Mutational analysis of a nanobody designed against the VAPA MSP domain

The target was the MSP domain of human vesicle-associated membrane protein-associated protein A (VAPA): ILVLDPPTDLKFKGPFTDVVTTNLKLRNPSDRKVCFKVKTTAPRRYCVRPNSGIIDPGSTVTVSVMLQPFDYDPNEKSKHKFMVQTIFAPPNTSDMEAVWKEAKPDELMDSKLRCVFE

The starting nanobody, numbered sequentially along its chain, was: EVQLVESGGGLVQPGGSLRLSCAASGFTFRFYVMSWVRQAPGKGLEWIGRILVLGFTDYNPSLKSLVTISRDNSKNTLYLQMNSLRAEDTATYYCARESDKESWDDNYLHNLDYWGQGTTVTVSS

In silico complex, binder last:
């Protein structure tokens, strides 16, 4: 549903002795509001802001992905992944929690990104 | 072995303040994200918030104005400051450690691998 920039890889440039931030832009090219969630397989390593929201038609939201410092081993490949999960907002969007709770699997669209440490 | 021991609970008057502590041992505290969770009598678990290794915090939006989470890595201690307490804040408060398990589960309660026994806070006149 959304156009992601970057589309597939979140790149984090070292050194990893302090927080490293990369941005993920989410553009809604549709004529409808889109609800999104940002998920990761490694939630203790990242602070994601915002981690959910609604994007108006034609609008872009920038998500800050803040990788916490860690003991980087350049010989180990990252297993961390991100997912942007989306659903079109129903006409009455006052209760976003209900939207996600009632969503059927075929209403959800997922875009996955892998984390790359440089 | 991993141990988490909460303290600081007790009886407090409405409008009062209370700081809870959680003493951690058996793991390298400064490398772990830590959470506070509460359970009011007769209710389910409610996630309060978490604190990341450099002190960034994420809070339950419904509790954000009432609580502050902090940590002292030199003392292996996690804190929960609560202000302007109300009767509905009566609960058992738990300290918990975030797992490194890889999962797409976005429920913070499901990402906690070790829990303390809890400390009880009663808000009553």
């Amino acid at each position: 549903i959304l156009v992601l920039d970057p589309p597939t890889d979140l790149k984090f440039k070292g050194p990893f002795t302090d927080v490293v931030t990369t941005n993920l832009k989410l553009r809604n090219p549709s004529d409808r509001k889109v609800c999104f969630k940002v998920k990761t397989t490694a939630p203790r390593r990242y602070c994601v802001r915002p981690n959910s929201g609604i994007i108006d038609p034609g609008s872009t939201v920038t998500v800050s992905v803040m990788l916490q410092p860690f003991d980087y081993d350049p010989n180990e490949k990252s297993k961390h992944k991100f997912m942007v999960q989306t659903i079109f907002a129903p006409p009455n969007t006052s209760d976003m929690e209900a939207v996600w709770k009632e969503a059927k699997p075929d209403e959800l669209m997922d875009s996955k990104l892998r984390c790359v440490f440089e | 072995e991993v141990q988490l021991v909460e303290s600081g609970g007790g009886l407090v008057q409405p409008g009062g303040s209370l700081r809870l502590s959680c003493a951690a041992s058996g793991f390298t505290f400064r490398f772990y994200v830590m959470s506070w969770v509460r359970q009011a009598p007769g209710k389910g678990l409610e996630w309060i918030g978490r604190i990341l290794v450099l002190g960034f915090t994420d809070y339950n939006p419904s509790l954000k104005s009432l609580v502050t989470i902090s940590r002292d890595n030199s003392k292996n201690t996690l804190y929960l400051q609560m202000n302007s307490l109300r009767a509905e804040d009566t609960a058992t408060y738990y300290c918990a450690r975030e797992s490194d398990k890889e999962s797409w589960d976005d429920n913070y309660l499901h990402n906690l691998d070790y829990w303390g026994q809890g400390t009880t806070v009663t808000v009553s006149s």

Binding was never measured, and every structure and effect described here is a computed prediction.

The first variant carried p.Phe56Ile in the nanobody's CDR2 and was predicted to bind more weakly than the starting design, which served as the initial reference. An aromatic ring gave way to a smaller, branched side chain. Neither design could be placed reliably on the target, so no contact could account for the result.

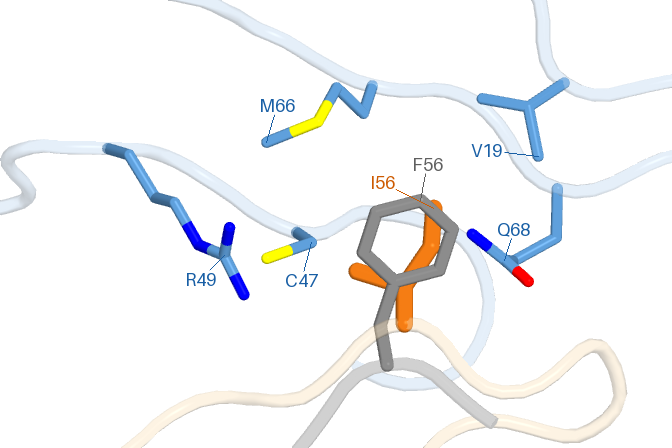
Binder mutation p.Phe56Ile, with the old side chain in gray, the new one in orange, and target residues including Val19, Cys47 and Met66 in blue. Dashes in these pictures mark polar contacts in a single prediction; the text counts only contacts that most of the models share.

With p.Val33Trp in CDR1, predicted affinity was lower than that of the reference. Tryptophan needs much more room than valine, but the binding geometry was too uncertain to show whether crowding was responsible.

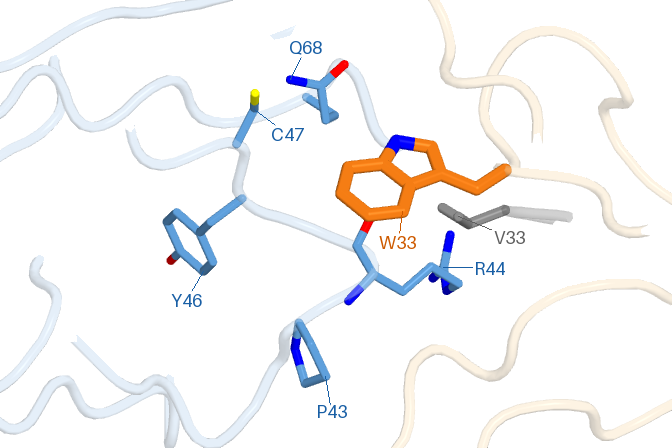
Binder mutation p.Val33Trp, with target residues including Pro43, Arg44 and Tyr46.

The CDR1 mutation p.Phe31Lys decreased predicted affinity. It exchanged a hydrophobic ring for a flexible, positively charged chain, and the nanobody's position on the target remained unresolved.

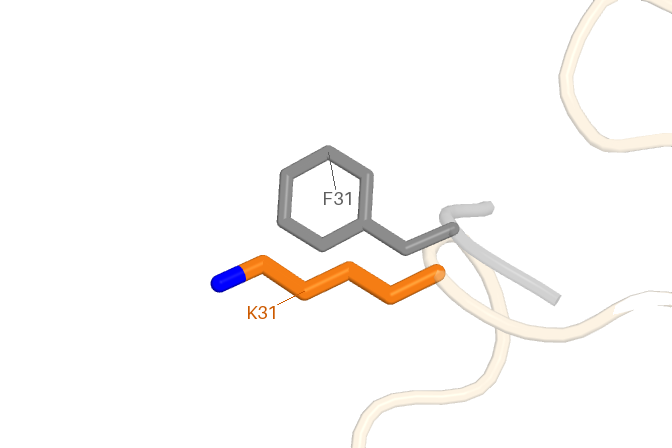
The old and new binder side chains of p.Phe31Lys.

A variant with p.Asp58Trp in CDR2 was predicted to bind more weakly. The mutation both removed a negative charge and added bulk, and there was no dependable model of the complex in which to examine either change.

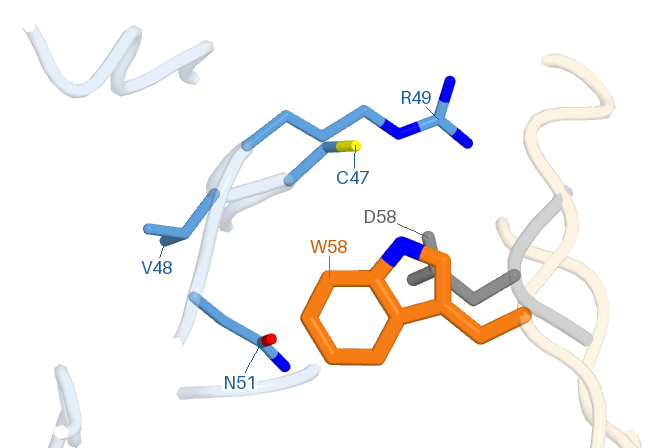
Binder mutation p.Asp58Trp, with target residues Cys47, Val48, Arg49 and Asn51.

In CDR3, p.Trp104Met lowered predicted affinity. Methionine is hydrophobic but lacks the broad, flat face of tryptophan. That surface may have mattered, although no contacts could be assigned with confidence.

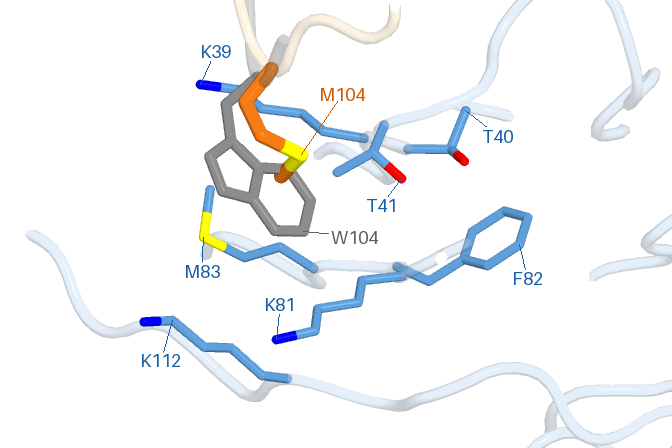
Binder mutation p.Trp104Met, with target residues including Lys39, Lys81, Phe82 and Met83.

The CDR3 mutation p.Asp100Glu left predicted affinity essentially unchanged. It kept the negative charge while lengthening the side chain by one methylene group. The binding mode was still undefined, and the mutation was not retained.

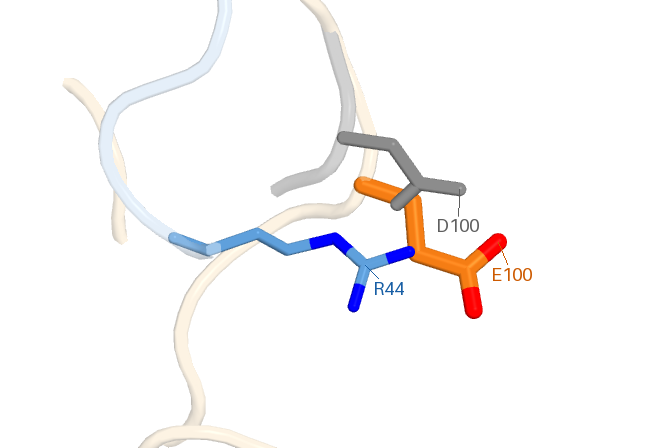
Binder mutation p.Asp100Glu, with target residue Arg44.

With p.Phe31Gly, predicted affinity decreased. Glycine has no side chain and can make a loop more flexible, but the uncertain structure offered no explanation. The starting design remained the reference.

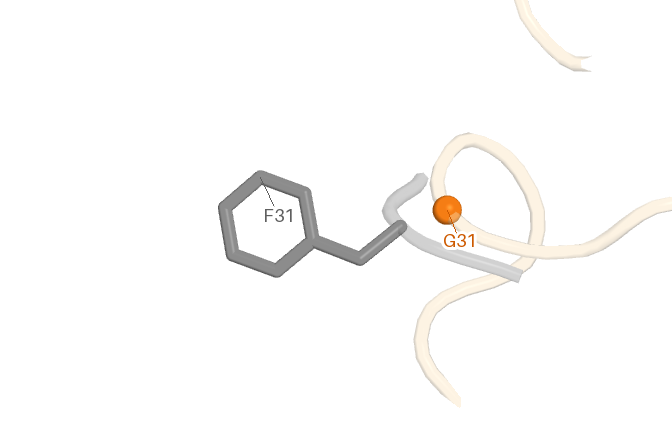
Binder position 31 before and after p.Phe31Gly.

The next variant combined p.Phe56Ile with p.Asn111Tyr in CDR3 and was predicted to bind more tightly. The nanobody now adopted a well-defined position, with its Ile56 against target Cys47 and its Tyr111 against target Pro43. Aromatic rings pack well on proline, which may explain why tyrosine suited this site better than the small, polar asparagine. Because p.Phe56Ile alone had been unfavorable, the comparison pointed to Tyr111 as the source of the gain, at least when Ile56 was present. Both mutations were carried forward in the new reference.

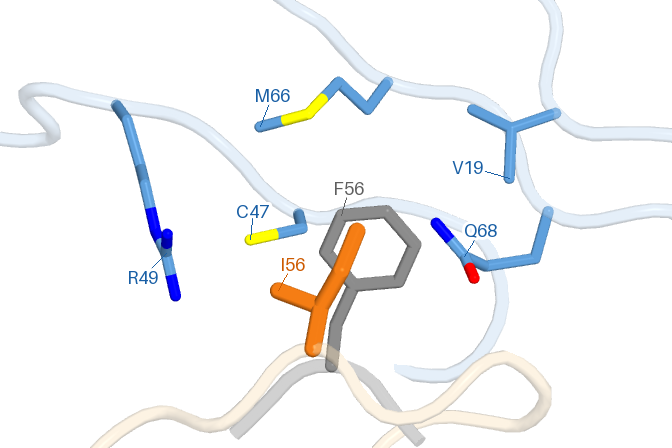
Binder mutation p.Phe56Ile in the double variant, with target residues including Val19, Cys47 and Met66.

Introducing p.Asp100Gln into this reference lowered predicted affinity. Binder Asp100 had rested against target Arg44 and formed salt bridges with both Arg44 and Arg45. With glutamine, the complex could no longer be modelled reliably. An amide can form hydrogen bonds but cannot balance the charge of neighboring arginines. Together with the earlier tolerance of glutamate, albeit in a poorly defined complex, this suggested that position 100 needed a negative charge.

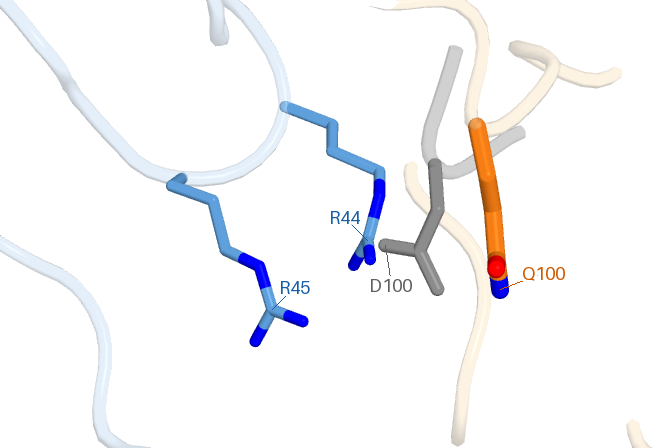
Binder mutation p.Asp100Gln, with target residues Arg44 and Arg45.

A variant pairing p.Leu52Ile in CDR2 with p.Glu102Gln in CDR3 had about the same predicted affinity as the reference. Binder Leu52 had touched target Cys47 and Gln68, whereas isoleucine reached only Cys47. Binder residue 102 lay against target Thr41 with or without its charge. Elsewhere, binder Val53 and Ile56 gained contacts with target Val19 and Met66, respectively, while binder Glu98 lost its hydrogen bond to the backbone of target Arg44 and binder Asp100 lost its packing against that arginine. These gains and losses may have offset each other, and neither mutation was kept.

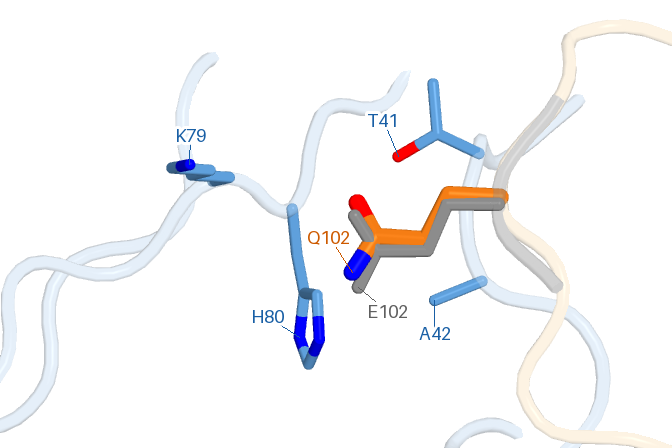
Binder mutation p.Glu102Gln, with target residues Thr41, Ala42, Lys79 and His80.

When p.Phe31Lys was made in the current reference, predicted affinity increased. Binder residue 31 formed a hydrogen bond to target Arg44 through its backbone both before and after, so the contacts did not explain the gain. The same mutation had been unfavorable in the starting design, which suggested that its value depended on the rest of the interface being in place. Lys31 became part of the reference.

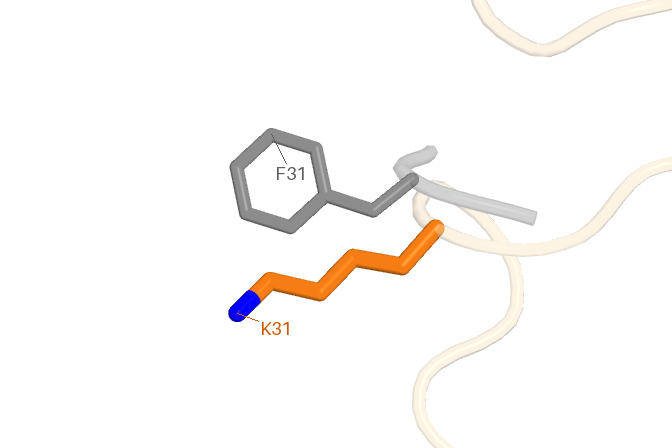
Binder mutation p.Phe31Lys in the design carrying Ile56 and Tyr111.

At the neighboring position, p.Tyr32Gln gave a slightly higher predicted affinity. The binder's tyrosine had only grazed target Arg44, whereas glutamine formed a hydrogen bond with it. A flexible side chain ending in an amide is a suitable partner for the hydrogen bond donors of arginine, which probably accounted for the small gain. This variant became the reference.

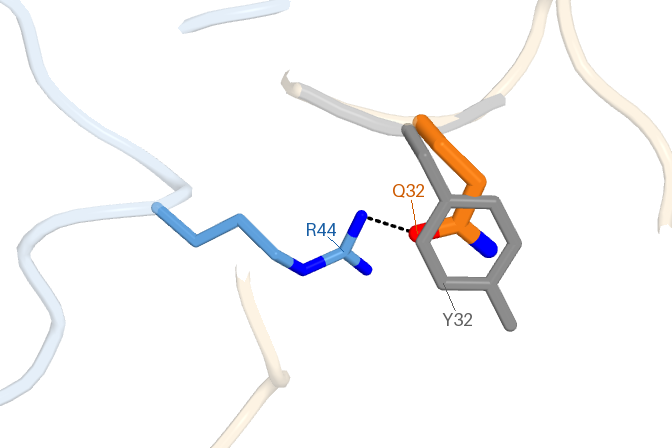
Binder mutation p.Tyr32Gln, with target residue Arg44.

The p.Tyr111Phe variant was predicted to bind more weakly. The ring still lay against target Pro43 without its hydroxyl group, but contacts shifted elsewhere. Salt bridges from binder Asp100 to target Arg44 and from binder Asp106 to target Lys37 disappeared, as did the contact of binder Ile56 with target Val19. In exchange, the backbone of binder Glu98 gained a hydrogen bond to target Arg44, and binder Glu102 gained packing with target Ala42 and a hydrogen bond to target His80. The hydroxyl may therefore have helped indirectly, by supporting a more favorable arrangement of CDR3. Tyr111 was retained.

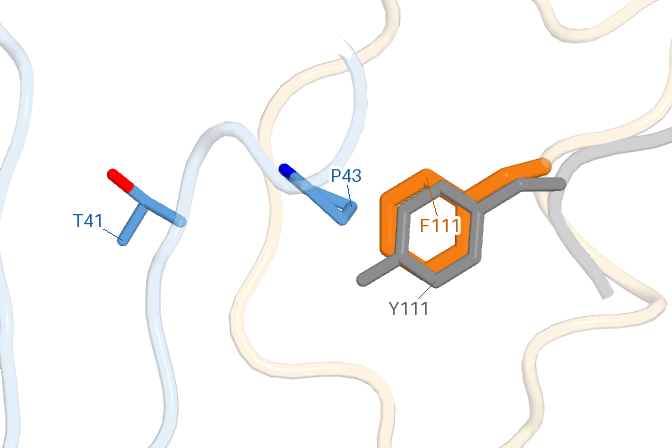
Binder mutation p.Tyr111Phe, with target residues Thr41 and Pro43.

Combining p.Leu52Tyr with p.Asp100Val made predicted affinity far lower. In the reference, binder Leu52 contacted target Gln68 and binder Asp100 paired with target Arg44 and Arg45, but the variant had no reliable binding mode. Valine removed the charge at position 100, as glutamine had, and tyrosine may have been too large for position 52. Their contributions could not be separated, and both were discarded.

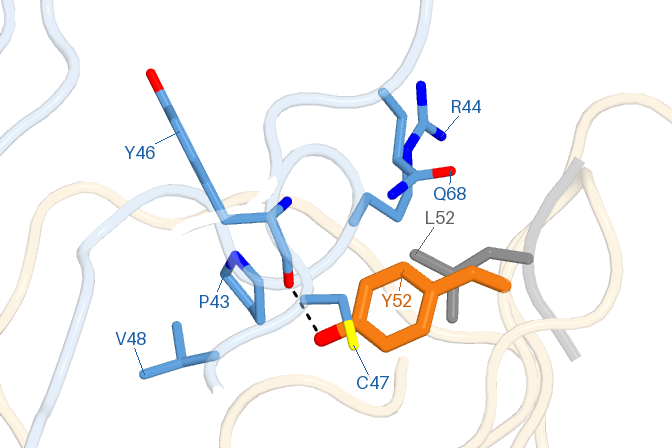
Binder mutation p.Leu52Tyr, with target residues including Tyr46, Cys47 and Gln68.

With p.Leu54Ala in CDR2, the nanobody was predicted to bind more tightly. Its Leu54 had lain against target Asp18 and Pro69. Alanine kept the proline contact, gave up the aspartate contact and formed a hydrogen bond to target Gln68 through its backbone. Binder Ile56 also came into contact with target Met66. The smaller side chain probably let the loop settle closer to the target while removing a poor match between a hydrocarbon and an acidic residue. The mutation was kept.

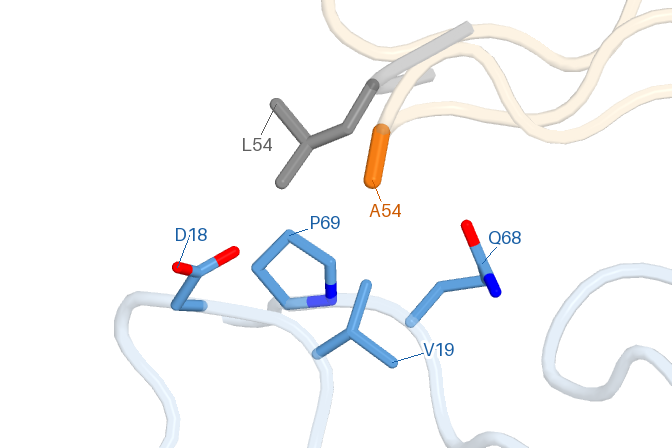
Binder mutation p.Leu54Ala, with target residues Asp18, Val19, Gln68 and Pro69.

The best design overall thus carried p.Phe31Lys, p.Tyr32Gln, p.Leu54Ala, p.Phe56Ile and p.Asn111Tyr. Its interface was modelled with confidence, and its predicted affinity was far higher than that of the starting nanobody.

Its sequence was: EVQLVESGGGLVQPGGSLRLSCAASGFTFRKQVMSWVRQAPGKGLEWIGRILVAGITDYNPSLKSLVTISRDNSKNTLYLQMNSLRAEDTATYYCARESDKESWDDNYLHYLDYWGQGTTVTVSS

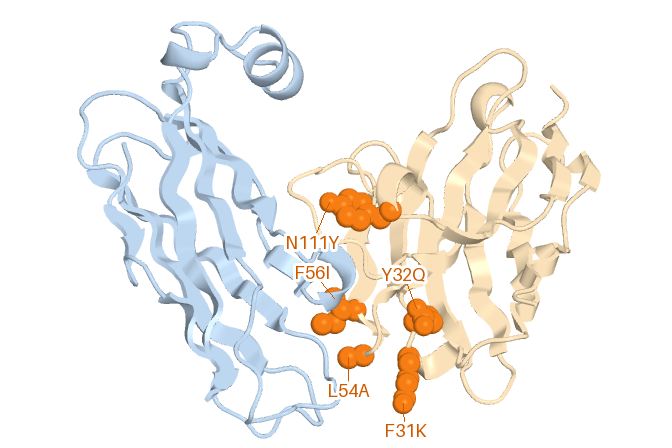
The final complex, with the target in pale blue, the binder in pale orange and the side chains that differ from the start as orange spheres.

Taken together, the predictions favored a binder that met target Arg44 and Arg45 with acidic and polar groups. Binder Asp100 paired with both arginines, while Gln32, Glu98 and the backbone of Lys31 formed hydrogen bonds to Arg44 and Val33 packed beside it. In the final model, binder Lys31 also formed a salt bridge with target Asp71. In CDR3, tyrosine was preferred at position 111, against target Pro43. Binder Trp104 covered a broad target patch that included Lys39, Lys81, Phe82 and Met83, and binder Asp106 paired with target Lys37.

In CDR2, the favored design presented compact aliphatic side chains, with Leu52 and Ile56 against target Cys47 and its surroundings, and Val53 and the small Ala54 against target Pro69. Binder Arg50 and the backbone of Thr57 added hydrogen bonds. The predictions argued against neutralizing Asp100 or removing the hydroxyl of Tyr111. With less certainty, because those complexes were poorly defined, they also disfavored tryptophan at binder positions 33 and 58, glycine at 31 and methionine in place of Trp104.